The binder covers a stretch of target surface made up of a helix rich in glycine, alanine and lysine, the loop that follows it, and a neighbouring patch of loops bearing a threonine and exposed arginines. The target is a uracil-DNA glycosylase-like domain-containing protein from Synergistaceae.

Target sequence: MKYSFAPIIDGSSRVLILGSLPGDRSLADARYYAHPRNAFWRILYGFWGETPPDDFGARYEYILRRRLALWDVVKCAARDGSSDGKIKDETPNEIPALLESHPGVSLILFNGGCAFAKYGKYFGAPQLPYRKLLSTSPTCAGRDEERRRMWHEALRLRFAENF

Starting minibinder, 76 residues: SAAEELRDMVEDVSDEIDEVNKFLDDMEEEIKSGSASDNGKAIVAFMKPEQKELNAEKAELQARLRAAEEEEARQQ

This is the structural model for those sequences.
Amino acid sequence: MKYSFAPIIDGSSRVLILGSLPGDRSLADARYYAHPRNAFWRILYGFWGETPPDDFGARYEYILRRRLALWDVVKCAARDGSSDGKIKDETPNEIPALLESHPGVSLILFNGGCAFAKYGKYFGAPQLPYRKLLSTSPTCAGRDEERRRMWHEALRLRFAENF
Amino acid sequence: SAAEELRDMVEDVSDEIDEVNKFLDDMEEEIKSGSASDNGKAIVAFMKPEQKELNAEKAELQARLRAAEEEEARQQ
Repeated sequence: MKYSFAPIIDGSSRVLILGSLPGDRSLADARYYAHPRNAFWRILYGFWGETPPDDFGARYEYILRRRLALWDVVKCAARDGSSDGKIKDETPNEIPALLESHPGVSLILFNGGCAFAKYGKYFGAPQLPYRKLLSTSPTCAGRDEERRRMWHEALRLRFAENF
Repeated sequence: SAAEELRDMVEDVSDEIDEVNKFLDDMEEEIKSGSASDNGKAIVAFMKPEQKELNAEKAELQARLRAAEEEEARQQ
């Protein structure tokens, strides 16, 4: 059984960023986007002209200070090949309930197409404005500038950047 | 080492491909049985290109891994 983390969110959050499910490295470290090659933190801090610190506690404080929120669409998924292990073995996080309790959130950013597709499967079309973004996963380096630009354009929908 | 990093990357993309394959198989079964919404067909159409790109990325990583492993063998 793979489990996602608790959401990083508070009453000031304006933008919710959703992944699909943490990768094995993130799960092992119990830290969002912990793989050293994952572009997420570099892209996010870079929007304000900064560099991510090594300390993940500081990164989570930064998320809240910048009025962002983090979660994943999938809460848990079975690893075994049980005979009935199809959709019933995957459990989504209660994202509609999170949004209801955090009415300041006005934009959803999907980190990768799988996150968007799984959201649609469990909840239908998002009822907030949203963007489907290129995954920050380290599987393709040839699209780094396109990914950075797409993420920064999405962040500009709610925030002023620092040049 | 370069080979160790590439093995990790191949494993990561392989796991992602397996997840996408399972998702698409389940969604297509729901569509055939009539239990999926109209949104389900759009989701499958959206994910097919993603699946194709992941398979291409895996093939590229495997080629790089073979080259790195050959280099390590020469250094022994």

All structures here are computed, and each verdict reflects a prediction about the interface rather than a measurement of binding. Residues belong to the binder unless marked as the target's.

## Design 1

Problem: The starting design has no reliably predicted position on the target. What does E30→R, a charge reversal in binder helix 1, do?

Solution: It underperforms the start in silico. The binder's placement remains uncertain, so no contact explains the result, and the start remains the current lead.

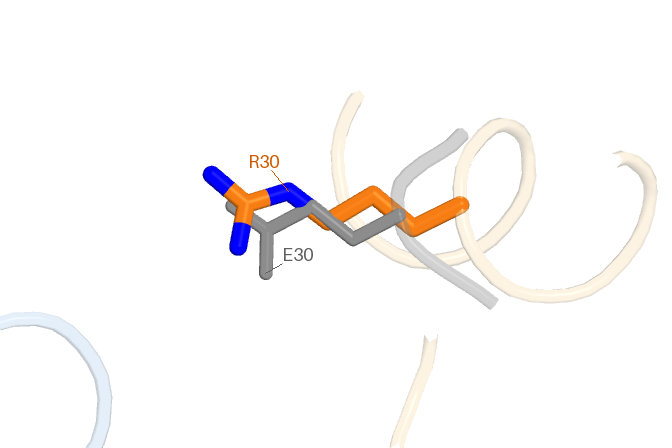
E30→R, with the old binder laid onto the new pose, the old side chain gray and the new one orange; target residues, blue in close-ups, are too distant to appear. Throughout, dashed lines are the polar contacts of just the one model drawn; the discussion ignores those that don't recur across predictions.

## Design 2

Problem: What happens when I43→N puts a polar amide in binder helix 2?

Solution: The design underperforms in silico, and I43 stays. Asparagine generally suits helices less well than isoleucine, but with neither binder reliably placed, the cause is unknown.

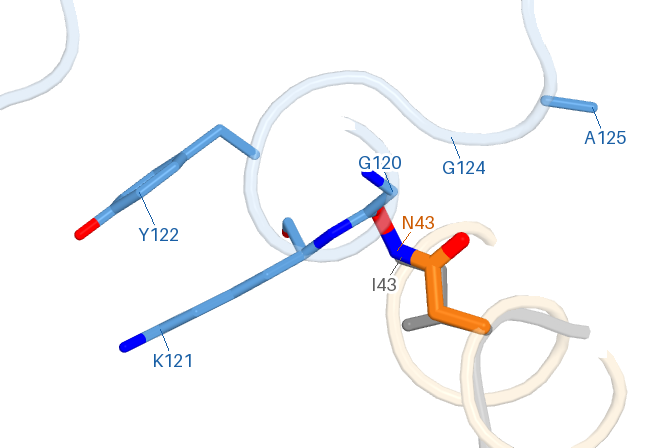
I43→N near target G120, K121 and Y122, with the old binder laid onto the new pose.

## Design 3

Problem: How does E29→K/E30→M/E53→V, which removes acids from binder helices 1 and 2, fare?

Solution: In silico, it underperforms the current lead and is dropped. There is still no dependable binding arrangement to interpret.

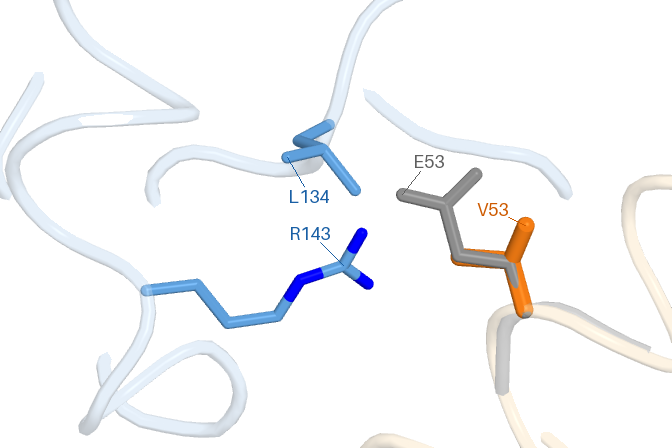
E53→V near target L134 and R143, with the old binder laid onto the new pose.

## Design 4

Problem: What does S37→H do in the loop between the binder's helices?

Solution: It outperforms the start by a wide margin in silico and becomes the current lead. The binder now has a credible placement, with H37 hydrogen-bonding to the backbone of target Y122 and resting against target F123 and G124. Histidine offers more reach and surface than serine, which probably helps it hold the end of the target helix.

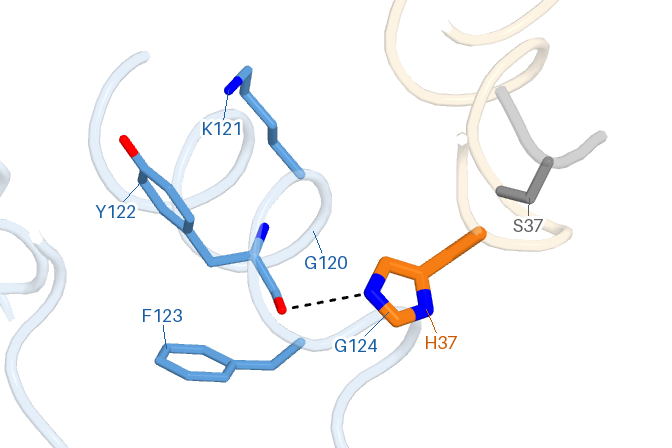
S37→H beside target residues G120 through G124.

## Design 5

Problem: What follows from shortening a side chain in each helix with E29→D/E57→N?

Solution: The pair outperforms the current lead in silico, and both changes are kept. Position 29 makes no lasting target contact in either form. E57 only grazes target T139, while N57 grazes target C140 as well. Such faint contacts do not explain the gain.

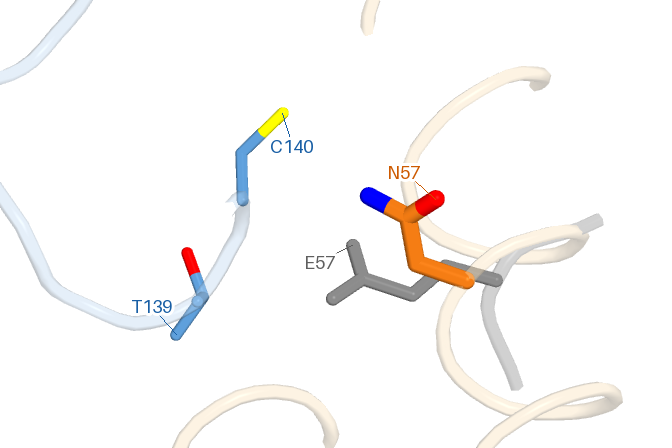
E57→N beside target T139 and C140.

## Design 6

Problem: How does M9→E/H37→I, in helix 1 and the loop, compare?

Solution: It underperforms severely in silico and is discarded. Like M9, E9 lies against target R37, and it adds a salt bridge there. I37, however, trades histidine's contacts with target Y122, F123 and G124 for one with target K121. Binder I43 also meets that lysine, and N39 leaves target G124. The disrupted loop contacts are a likely cause, though neither change is tested alone.

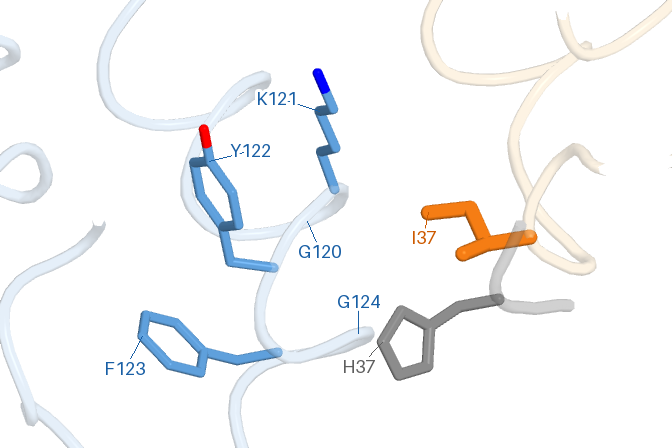
H37→I beside target residues G120 through G124.

## Design 7

Problem: What is the effect of F23→M/F46→L/E53→H, which replaces a phenylalanine in each helix and an acid in helix 2?

Solution: This design underperforms heavily in silico, so the current lead stands. F23 covers target A117, K118 and K121, but M23 misses the last. F46 spans target G113, F116 and K132, whereas L46 reaches only target F116, with binder M47 now meeting target G113. H53 loses the salt bridge to target R143. Broad rings plausibly cover this helix better than their replacements, though the effects cannot be separated.

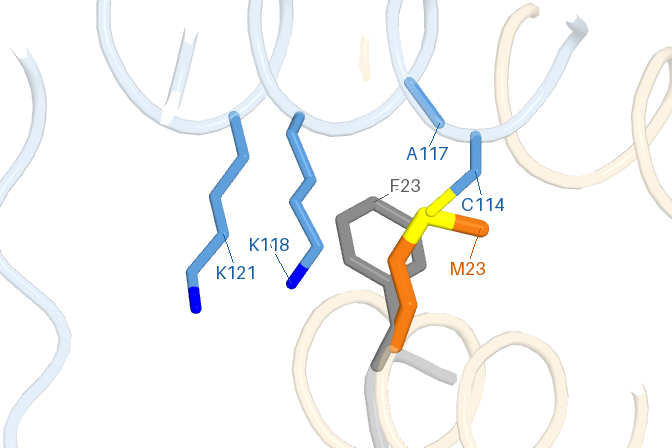
F23→M beside target C114, A117, K118 and K121.

## Design 8

Problem: What comes of M9→I/E19→D, both in helix 1?

Solution: The design outperforms the current lead in silico and replaces it. Position 9 shifts from target R37 to target T139, whose methyl group suits a hydrophobic neighbour. Where E19 has no persistent partner, D19 forms a salt bridge with target K118, despite sitting near the like-charged target E90. Either change could account for the gain.

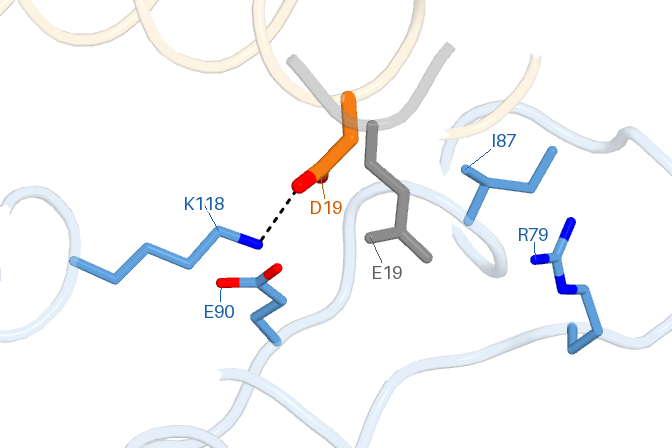
E19→D among target R79, I87, E90 and K118.

## Design 9

Problem: How does I9→M/E30→D/E53→K, which includes a charge reversal in helix 2, perform?

Solution: It roughly matches the current lead in silico and is not adopted. M9 only skims target R37, P138 and T139. D30 loses the salt bridge to target K121, but binder D26 forms one instead. K53 replaces attraction to target R143 with a nearby like charge, which suggests that the E53 salt bridge is dispensable.

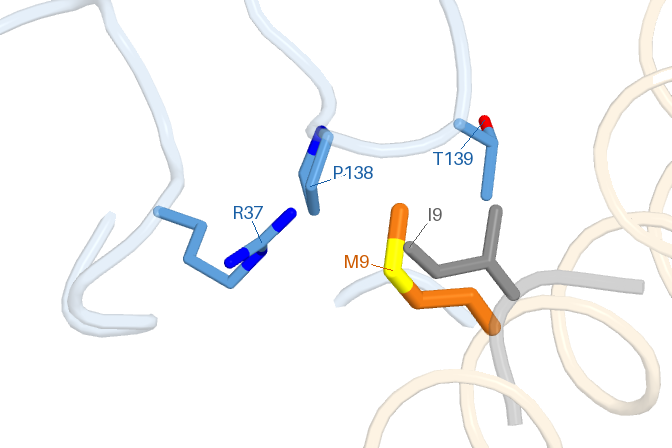
I9→M beside target R37, P138 and T139.

## Design 10

Problem: What does A2→E/E5→V/E53→M do at the start of helix 1 and in helix 2?

Solution: In silico, the combination outperforms the current lead, and all three changes carry forward. E2 takes over the salt bridge to target R37 from E5, engaging a previously idle position, while V5 stays against that arginine. M53 exchanges the salt bridge to target R143 for hydrophobic contact with target L134. Each change's share of the gain is unknown.

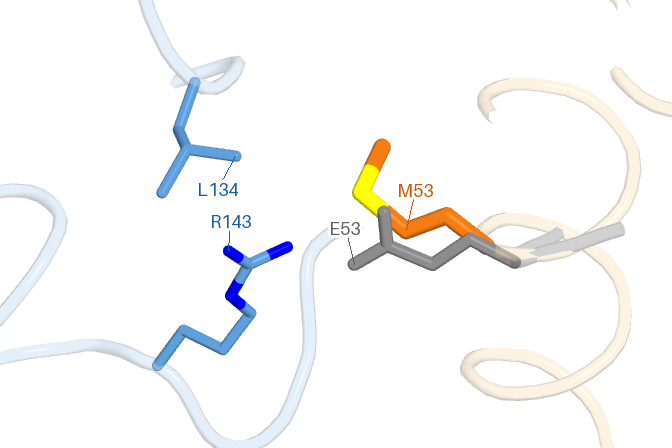
E53→M beside target L134 and R143.

## Design 11

Problem: What happens with V13→A/N57→V, at positions facing target T139?

Solution: The pair underperforms in silico and is set aside. The smaller A13 hardly reaches target T139, and valine's side chain cannot replace N57's hydrogen bond to that residue's backbone. Elsewhere, E2 parts from target R37 and M53 from target L134, although D12 escapes the like charge of target D24. A looser hold on the threonine's loop may explain the decline.

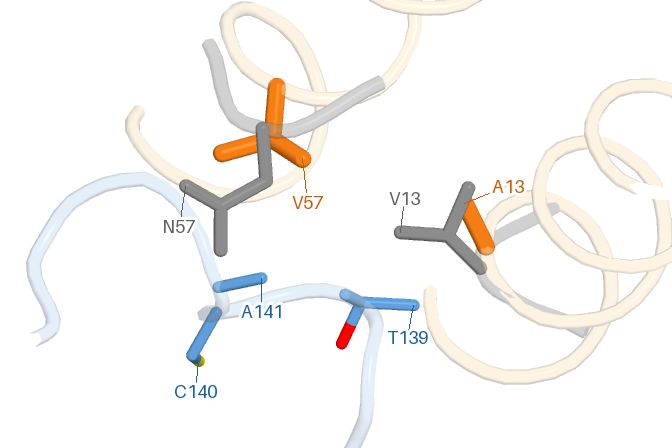
V13→A/N57→V beside target T139, C140 and A141.

## Design 12

Problem: How does E30→M/H37→Q, in helix 1 and the loop, turn out?

Solution: It performs about level in silico, leaving the current lead in place. M30 lies against target K121 instead of forming a salt bridge with it. Q37 loses target F123 but retains target G124 and the hydrogen bond to the backbone of target Y122, so an amide appears able to stand in for histidine.

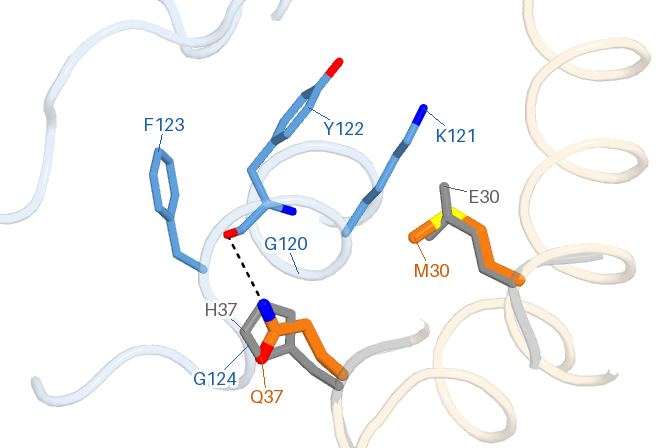
E30→M/H37→Q beside target residues G120 through G124.

## Design 13

Problem: What if I43→F/F46→A moves the aromatic ring along helix 2?

Solution: The result underperforms by a large margin in silico and is not kept. F43 retains target G120 but exchanges target A117 for target G124. A46 touches target F116 while losing target G113 and K132. E30 and N39 also lose contacts, and new ones from I9, M47 and E50 apparently fail to compensate. The ring's location seems to matter.

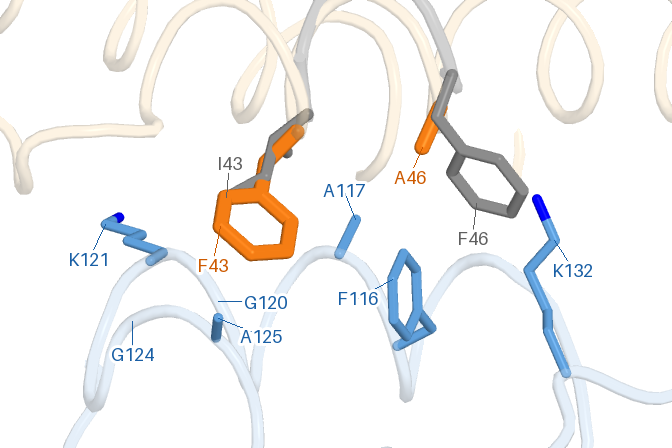
I43→F/F46→A near target F116, A117, G120, G124 and K132.

## Design 14

Problem: How does M27→R/N39→D/F46→I, spanning both helices and the loop, fare?

Solution: It underperforms the current lead in silico and is dropped. R27 still touches target K121, but now brings a like charge. D39 only brushes target G120 and G124. I46 meets target F116 and A117 but misses target G113 and K132. In addition, E30 loses its salt bridge and H37 releases target Y122 and F123. Repulsion and lost coverage may outweigh the new contacts made by I43, M47 and N57.

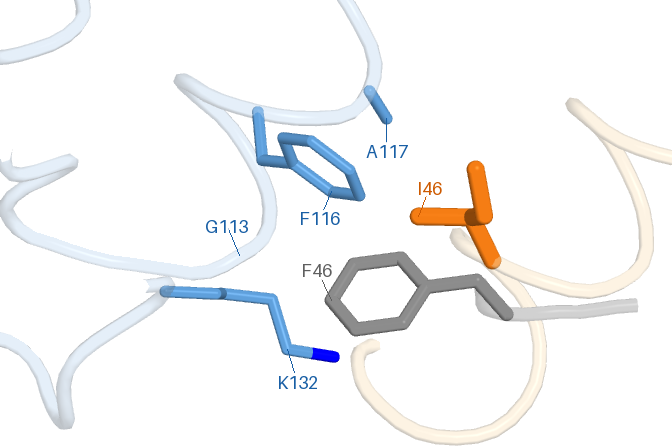
F46→I beside target G113, F116, A117 and K132.

## Design 15

Problem: What results from V13→A/H37→Q/N57→S, which keeps position 57 polar?

Solution: The design is comparable to the current lead in silico and is not carried forward. A13 holds its contact with target T139 this time. Q37 preserves the hydrogen bond to target Y122 without histidine's packing. S57 bonds to the backbone of target A141 instead of target T139, and N39 leaves target G124 to bond with the backbone of target G120. Comparison with design 11 hints that position 57 benefits from hydrogen bonding, even to a different partner.

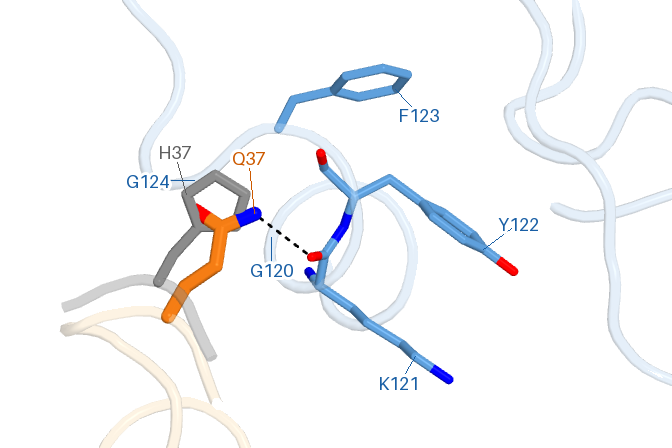
H37→Q beside target residues G120 through G124.

## Design 16

Problem: What does V20→A/E30→M/E50→H do across the two helices?

Solution: It outperforms in silico and becomes the current lead. A20 gives up a marginal contact with target C114. M30 replaces the salt bridge to target K121 with packing, plausibly along the lysine's hydrocarbon stem. H50 rests on target G113 as E50 does, and M53 loses target L134. These contacts offer no clear reason for the gain.

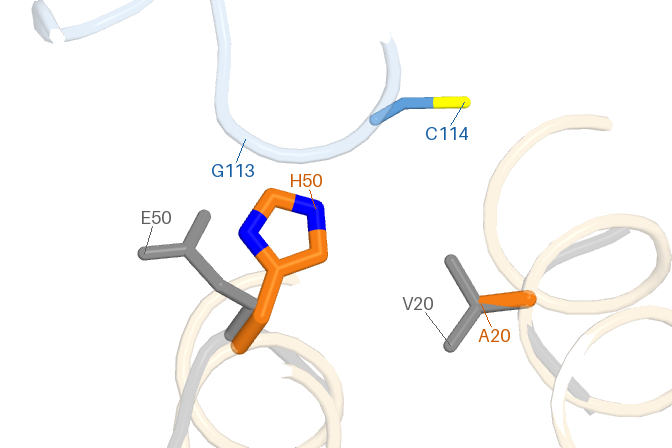
V20→A/E50→H beside target G113 and C114.

## Design 17

Problem: How does V13→A/H37→L/H50→E, with a hydrophobic residue in the loop, compare?

Solution: In silico it is roughly even with the current lead, which stays. A13 still meets target T139, while E50 only grazes target G113. L37 keeps target F123 but loses target G124 and the hydrogen bond to target Y122, so that bond appears replaceable. M30's contact and N57's hydrogen bond also disappear. Compensation may come from N39 bonding to the backbone of target G120, K22 meeting target K88, and F46 reaching target A117.

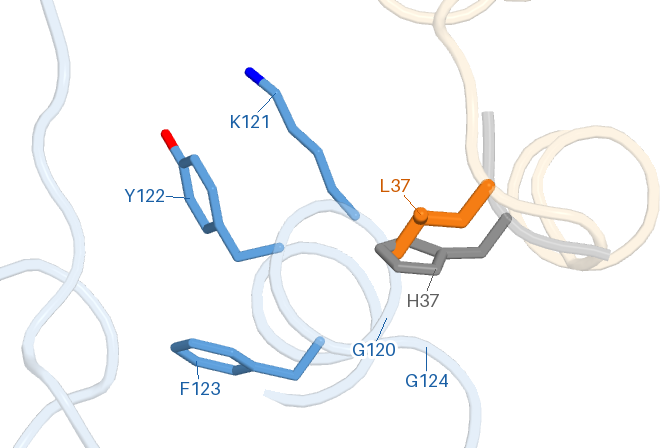
H37→L beside target residues G120 through G124.

## Design 18

Problem: What is the effect of F46→P alone, in helix 2?

Solution: It underperforms drastically in silico, and F46 is retained. The ring's contacts with target G113, F116 and K132 vanish, and proline makes no lasting ones. Proline also lacks the backbone NH that helices rely on, so distortion may add to the lost packing.

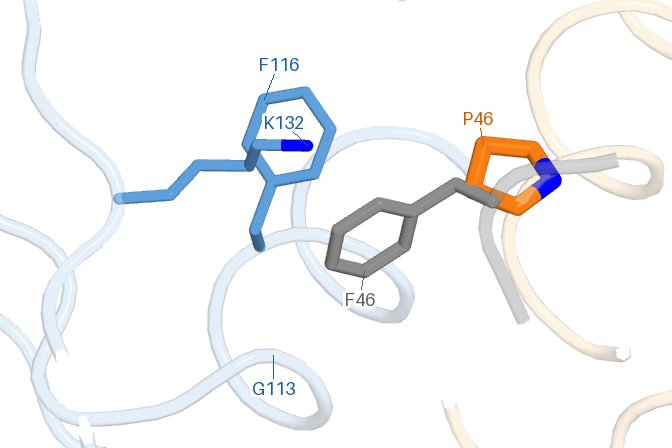
F46→P beside target G113, F116 and K132.

## What the predictions favor

Design 16 is the best overall and far outperforms the start in silico, with a confidently predicted interface. It carries A2→E/E5→V/M9→I/E19→D/V20→A/E29→D/E30→M/S37→H/E50→H/E53→M/E57→N.

Final sequence: SEAEVLRDIVEDVSDEIDDANKFLDDMEDMIKSGSAHDNGKAIVAFMKPHQKMLNANKAELQARLRAAEEEEARQQ

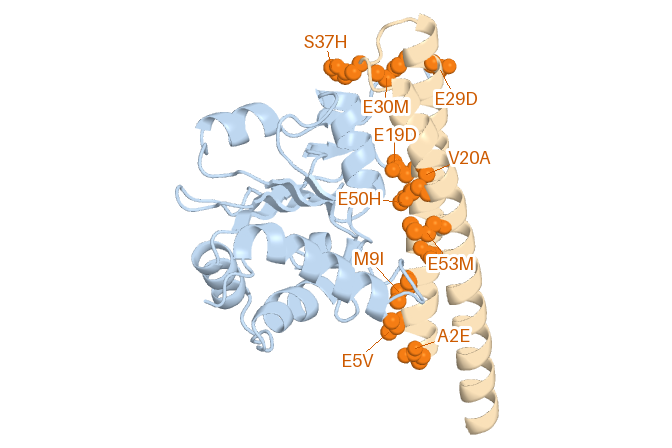
The final complex, with the target pale blue, the binder pale orange and side chains that differ from the start as orange spheres.

The predictions favor broad hydrophobic cover of the target helix: F46 over target G113 and F116, F23 over target A117, K118 and K121, and I43 and M47 against target A117. The lysines accept both kinds of partner, with D19 and D26 forming salt bridges and M27 and M30 lying against target K121.

At position 37, they favor a side chain that engages target Y122 through G124. Histidine is the only change shown to help by itself, while glutamine and leucine are tolerated in combinations. Around target T139, they favor hydrophobic I9 and L61, valine or alanine at 13, and hydrogen bonding from E16 and a small polar residue at 57. E2 and V5 supply charge and packing for target R37.

The predictions argue against replacing F46, since every design that does so underperforms. Isoleucine at 37, valine at 57 and a positive charge beside target K121 also look best avoided, although that evidence comes from combined changes.